The target is a putative bacterial pre-16S rRNA nuclease.

Target sequence: MKVMALDYGEKRVGLASTDDAGTFALPRTVLSNDATLLDQVLAFKLKEGVSKVVIGESKNLDGTPNPINAEVEKFKRALEERGVEVVLHPEVFTTQEAIRIQGENNLTDASAAALILKNYLDSLSAG

Starting minibinder: SQEEEEDLRQAYINLFLRIAFQYGGGISPAALDRYMRQIENARGEDELERIYKSFMREIRAAQ

Predicted structure:
């Protein structure tokens, strides 16, 4: 079963997906969060044969809920209206911590998405 | 392109660091340093993916 994950941000959305065997979470790309986002996600899902979309739930560094969550819920419903199975999954490490160590790059959001996807896959096999 | 490859290399470095922090004692500092050197020298997405899969197999085997 192939799965993809999104790190949903105000301006950019990081994208990761599994390898063909569904075993490893791989960083793929970063999409602009604009009116084309839904179509691009649906196109990627179709092209790669993805059956499920995981969207990360983020908190601010102080642990409070991230205001983006309302946008995430709206996007989740838009996907579900298109027949897409969507799961929300908590993000374990924040982008800010990785940026502090390494610095920001064009695909840092894809790394965050890959970690979300990896943690989701781990949660399934722990059961 | 070479710019796209470098962006992807940095994405893999970021991912390695995030995983290393998550697993703490699952890999030695010396092993992590060796993987970082492999990523820095890797050419192309296929090589980066292979290095990452090797890293993840080592992490999983240590559990």
């Amino acid at each position: 079963m192939k799965v993809m994950a999104l790190d949903y941000g105000e301006k950019r959305v990081g994208l990761a997906s599994t390898d063909d065997a569904g075993t490893f979470a791989l960083p793929r790309t970063v999409l602009s969060n604009d009116a084309t986002l839904l179509d691009q996600v649906l196109a990627f899902k179709l092209k790669e044969g993805v059956s499920k979309v995981v969207i990360g739930e983020s908190k601010n560094l102080d642990g409070t809920p991230n205001p983006i969550n309302a946008e995430v819920e709206k996007f989740k419903r838009a996907l579900e209206e298109r027949g897409v199975e969507v799961v929300l999954h908590p993000e374990v490490f924040t982008t800010q911590e990785a940026i502090r160590i390494q610095g920001e790059n064009n695909l840092t959001d894809a790394s965050a998405a890959a970690l979300i996807l990896k943690n989701y896959l781990d949660s399934l096999s722990a059961g | 392109s070479q710019e796209e490859e470098e962006d992807l290399r940095q994405a893999y470095i970021n991912l390695f660091l995030r995983i290393a922090f998550q697993y703490g004692g699952g890999i030695s500092p010396a092993a992590l340093d060796r993987y970082m050197r492999q990523i820095e020298n890797a050419r192309g997405e296929d090589e980066l993916e292979r290095i990452y899969k090797s890293f993840m197999r080592e992490i999983r085997a240590a559990q």

All structures and binding outcomes here are computed predictions, untested by experiment.

Does p.Ile13Glu + p.Leu15Lys in the binder improve binding to the target?

Prediction: No, it makes binding far worse. In the binder's first helix, Leu15 rests against target Pro27, Ala114 and Leu115, while Ile13 only grazes target Gln102. The variant cannot be placed reliably on the target. A lysine in that nonpolar patch is the likelier culprit, though neither substitution is tested alone. The starting design remains the incumbent, the best so far.

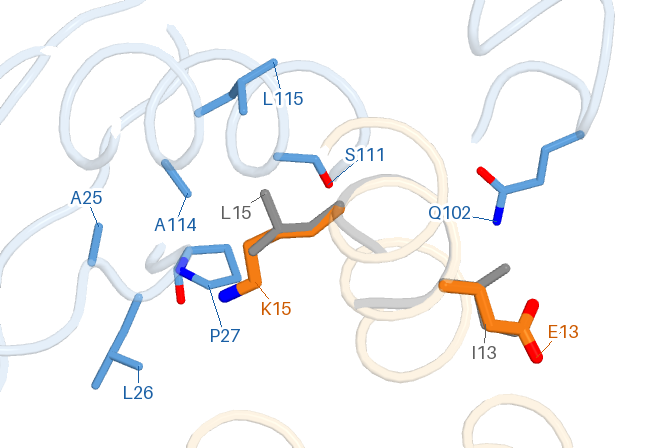
The p.Ile13Glu + p.Leu15Lys variant laid onto the starting pose near target Pro27, Gln102 and Leu115, with old side chains gray, new ones orange and target residues blue. Each close-up shows one of several predicted models, with close polar atoms joined by dashes; only those that persist from model to model count as bonds in the text.

Does the p.Arg18Leu variant bind less well than the incumbent?

Prediction: No, it binds better. Arg18, also in the binder's first helix, lies against target Ala98, Ala112 and Leu115. Leucine keeps Ala98 and Leu115 and trades Ala112 for Ile99. This greasy surface probably prefers a hydrocarbon to a charge. The substitution is carried forward.

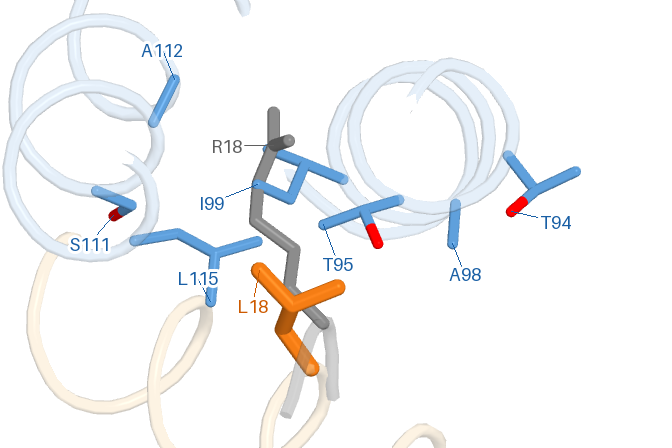
The p.Arg18Leu site with target Ala98, Ile99 and Leu115.

Would the binder bind better or worse after p.Glu49Tyr?

Prediction: Worse, apparently. Glu49, in the binder's third helix, touches target Leu26. Tyrosine keeps that contact and hydrogen-bonds to target Asp19, but binder Lys53 loses its salt bridge to the same aspartate. The new polar arrangement may be a poor trade, and the incumbent stays.

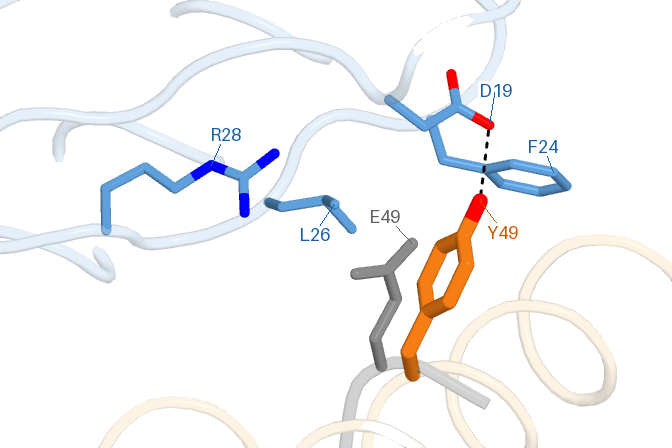
The p.Glu49Tyr site with target Asp19 and Leu26.

Which direction does affinity move with p.Leu8Trp + p.Leu18Phe?

Prediction: It stays about where it is. At binder position 8, tryptophan keeps target Pro27 and adds Arg28 and Leu107, while Phe18 meets the same residues as Leu18. Binder Glu45, however, loses its salt bridge to target Arg28, so gains and losses may cancel. Neither substitution is kept.

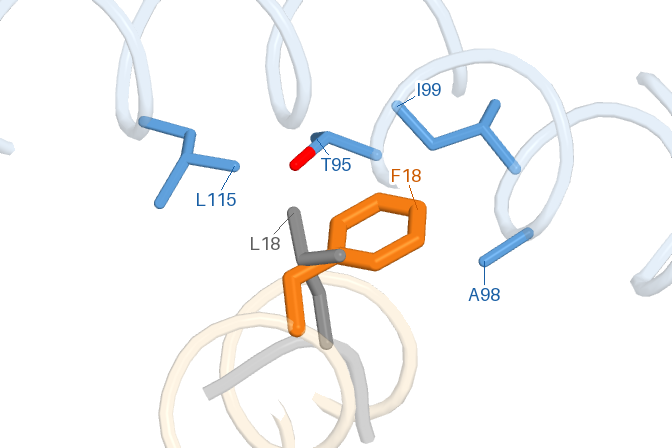
The p.Leu18Phe site with target Ala98, Ile99 and Leu115.

Is p.Ala11Gln expected to enhance or reduce affinity?

Prediction: Neither. Binder Ala11 touches target Pro27 and hydrogen-bonds through its backbone to Ser111. Glutamine retains both and adds hydrogen bonds to the target backbone at Asn106, Leu107, Ala110 and Ser111. These may only repay the cost of stripping water from its amide. Alanine stays.

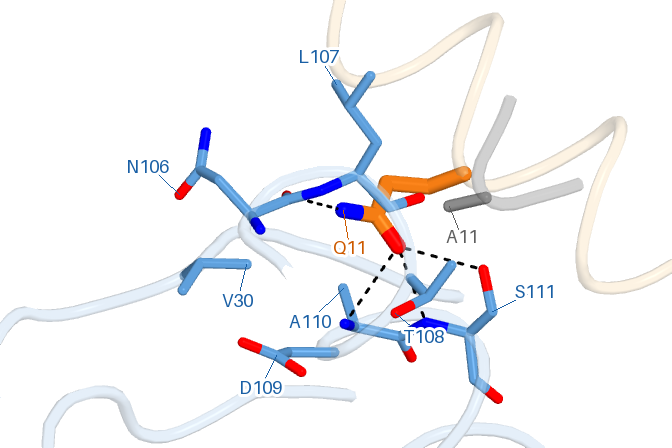
The p.Ala11Gln site with target Asn106 through Ser111.

Does p.Tyr52Leu improve binding?

Prediction: No, it's roughly neutral. Tyr52, in the binder's third helix, leans on target Leu26, whereas leucine merely brushes Ala25 and Leu26. The ring seems dispensable in this setting, but the incumbent is unchanged.

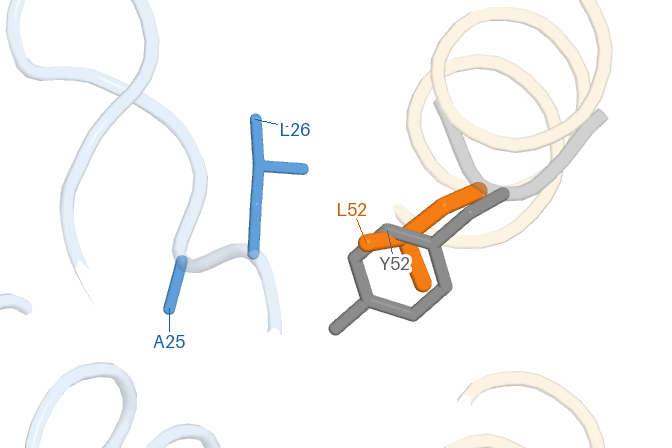
The p.Tyr52Leu site with target Ala25 and Leu26.

Does the p.Ala11Leu + p.Leu18Ala variant bind less well than the incumbent?

Prediction: Yes, far less well. No trustworthy bound arrangement emerges, so the new contacts are unknown. Alanine at binder position 18 may leave target Ala98, Ile99 and Leu115 uncovered, while leucine at 11 may fit poorly beside target Pro27. The effects cannot be separated, and both substitutions are dropped.

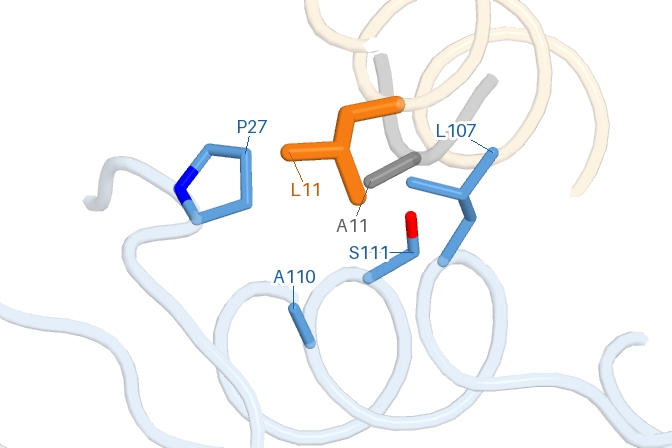
The p.Ala11Leu site with target Pro27, Ala110 and Ser111.

Would binding be better or worse after p.Arg57Val?

Prediction: Neither, it should be similar. Arg57, in the binder's third helix, lies against target Phe24, which the shorter valine hardly reaches. That contact appears to contribute little. The incumbent keeps arginine.

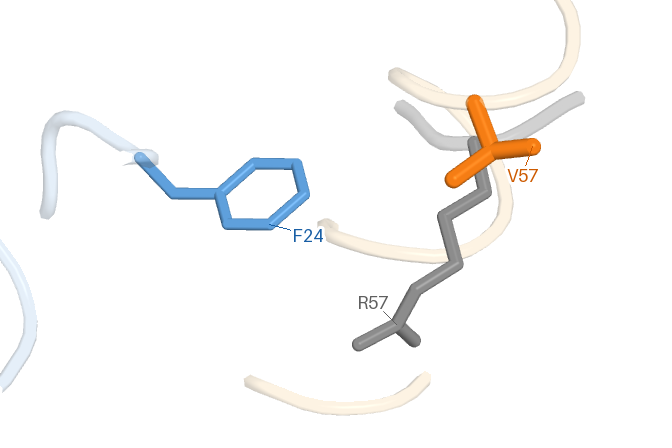
The p.Arg57Val site with target Phe24.

Which way does affinity move with p.Glu49Phe?

Prediction: Essentially nowhere. Where the binder's glutamate touches target Leu26, phenylalanine also covers Asp19 and Phe24. Binder Lys53 again loses its salt bridge, so that loss alone cannot explain why tyrosine fares worse; its hydroxyl may make the difference. Glutamate stays.

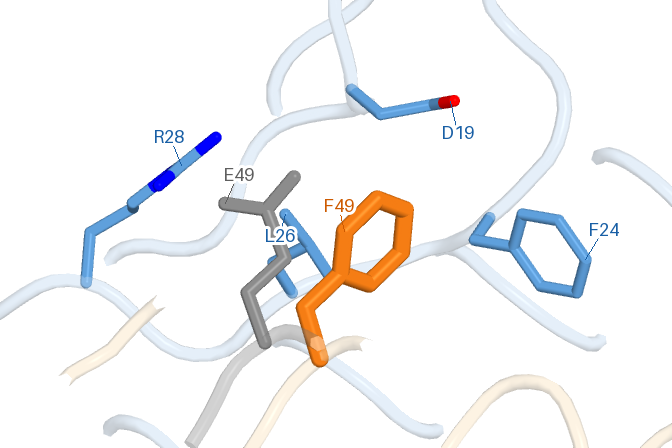
The p.Glu49Phe site with target Asp19, Phe24 and Leu26.

Is p.Leu15Ile expected to be affinity-enhancing or affinity-reducing?

Prediction: Reducing. Binder Leu15 touches target Pro27 and Ala114 in the incumbent, and isoleucine touches both plus Leu115, so the contacts don't explain the decline. Branching next to the backbone may suit this helical position less well. Leucine is retained.

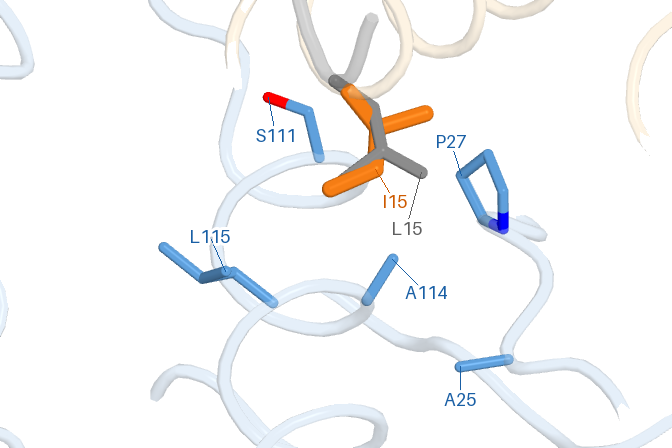
The p.Leu15Ile site with target Pro27, Ala114 and Leu115.

Does p.Lys53Phe improve binding to the target?

Prediction: No, it makes binding much worse. Like binder Lys53, phenylalanine sits against target Asp19 and Phe24, but it cannot form the salt bridge. Since p.Glu49Phe loses that bridge harmlessly, the trouble may lie in replacing the positive charge near Asp19 altogether with a nonpolar ring. Lysine stays.

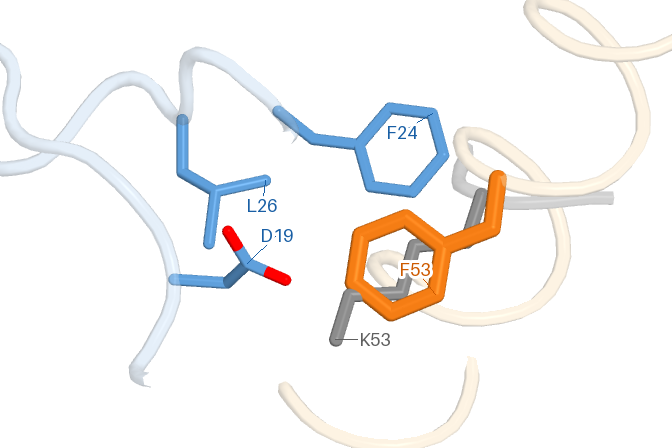
The p.Lys53Phe site with target Asp19 and Phe24.

Does the p.Leu17Arg variant bind less well than the incumbent?

Prediction: No, it binds far better. Leu17, in the binder's first helix, rests on target Gln102. Arginine preserves that contact and hydrogen-bonds to the Gln102 backbone, while binder Leu18 gains target Phe93. A long hydrogen-bond donor seems well suited to reaching this carbonyl. The variant becomes the incumbent.

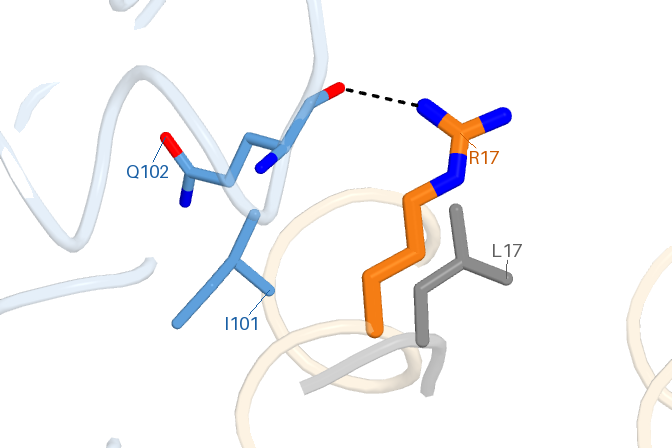
The p.Leu17Arg site with target Ile101 and Gln102.

Would the binder bind better or worse after p.Leu15Val?

Prediction: Worse, apparently. Binder Leu15 now spans target Pro27, Ser111, Ala114 and Leu115, and valine keeps only Ser111. It is probably too short to fill the space, and is not adopted.

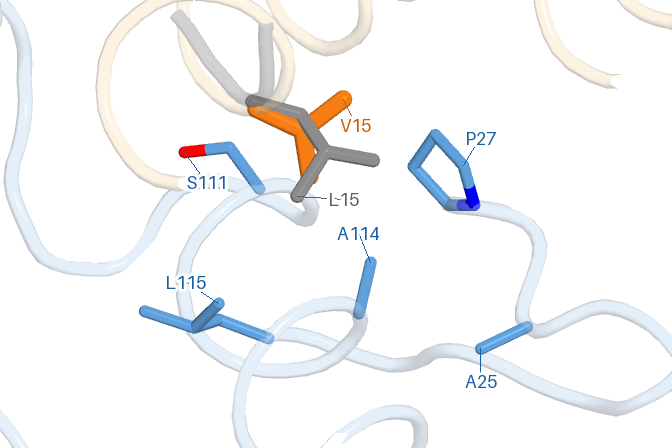
The p.Leu15Val site with target Pro27, Ser111, Ala114 and Leu115.

Which direction does affinity move with p.Arg17Met?

Prediction: Sharply downward. Methionine loses arginine's hydrogen bond to the target Gln102 backbone and scarcely meets that residue. Binder Leu18 and Phe21 also let go of target Phe93. With both leucine and methionine falling short, arginine's polar tip looks more important than its bulk. Arginine stays.

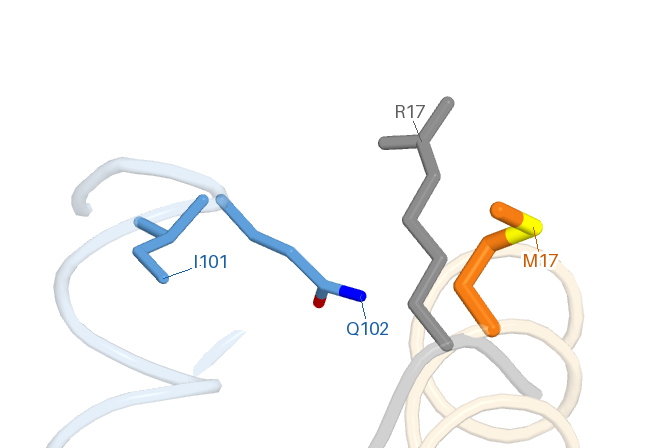
The p.Arg17Met site with target Ile101 and Gln102.

Is p.Gly24Pro + p.Leu48Met expected to enhance or reduce affinity?

Prediction: It should enhance it. Neither binder position, 24 in a loop or 48 in the third helix, holds a lasting contact with the target before or after. Elsewhere, binder Ala11 gains target Ala110 and binder Leu18 gains target Ser111. Proline might stiffen the loop, or methionine might adjust the helix packing, but neither can be credited alone. Both are carried forward.

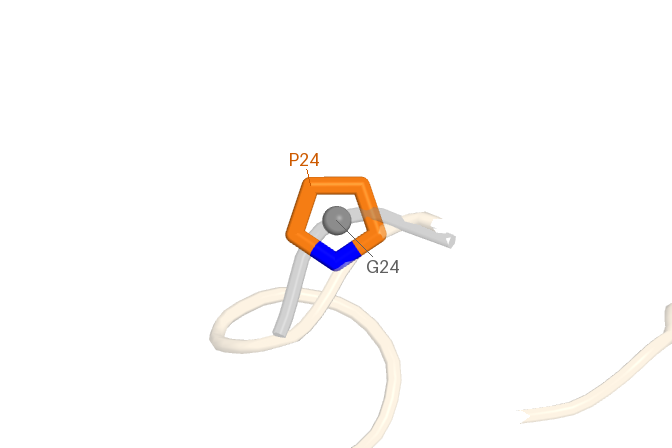
The p.Gly24Pro site, with no target residue close enough to draw.

Does p.Leu15Val + p.Tyr52Phe improve binding?

Prediction: No, it makes binding far worse. Binder Val15 keeps target Pro27 and Ser111 but loses Ala114 and Leu115. Binder Phe52 still meets target Leu26, without the hydrogen bond that the incumbent's tyrosine makes to the target Ala25 backbone. Valine alone is already unfavorable, and losing the hydroxyl may compound that. Neither is kept.

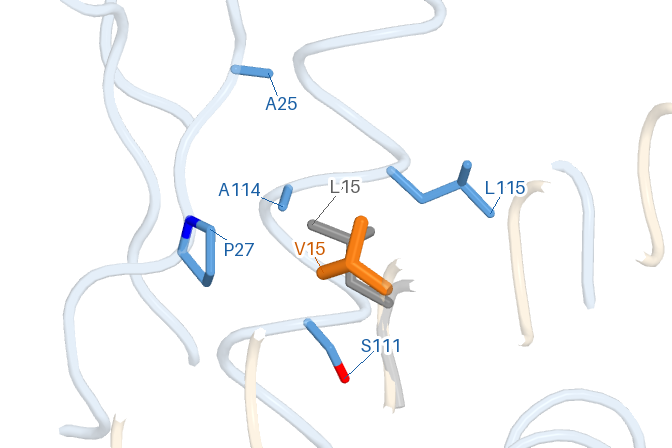
The p.Leu15Val site with target Ala25, Pro27, Ala114 and Leu115.

Does the p.Leu18Ile variant bind less well than the incumbent?

Prediction: No, about as well. Binder Leu18 touches target Phe93, Ala98, Ile101, Gln102, Ser111 and Leu115, while isoleucine keeps just Ile101 and Leu115. The thinner contacts don't explain the tie, though a sizable nonpolar side chain may be enough here. Leucine stays.

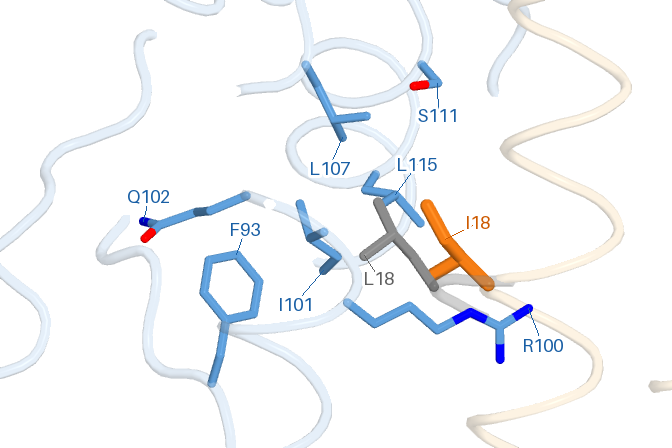
The p.Leu18Ile site with target Phe93, Ile101 and Leu115.

The best design overall carries p.Leu17Arg + p.Arg18Leu + p.Gly24Pro + p.Leu48Met. It is predicted to bind far better than the start, with a confidently modelled interface.

Final sequence: SQEEEEDLRQAYINLFRLIAFQYPGGISPAALDRYMRQIENARGEDEMERIYKSFMREIRAAQ

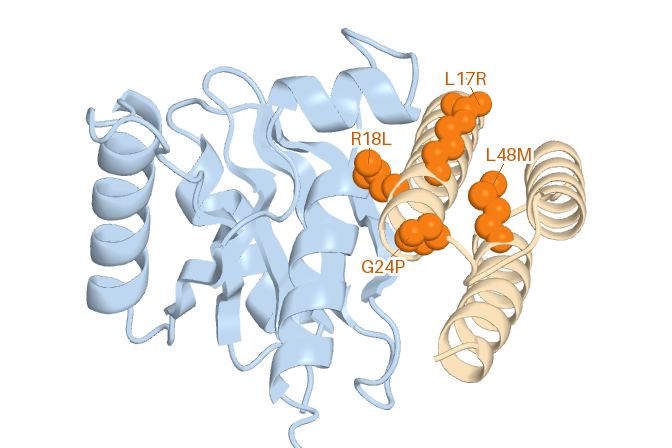
The final complex, with the target pale blue, the binder pale orange and side chains that differ from the start as orange spheres.

So what does this target want? On the binder's first helix, the predictions favor leucine at 15 against target Pro27, Ala114 and Leu115, a sizable nonpolar residue at 18 beside target Leu115, and arginine at 17 reaching the target Gln102 backbone. On the third helix, they favor lysine at 53 near target Asp19 and Phe24. Away from the interface, binder Pro24 and Met48 are favored as a pair.

Binder positions 52 and 57 tolerate leucine and valine respectively, and extra contacts from glutamine at 11 or phenylalanine at 49 bring no predicted gain. The predictions argue against isoleucine or valine at 15, nonpolar residues at 17, arginine at 18, tyrosine at 49 and phenylalanine at 53. They also disfavor pairing Glu13 with Lys15, or Leu11 with Ala18, in the binder.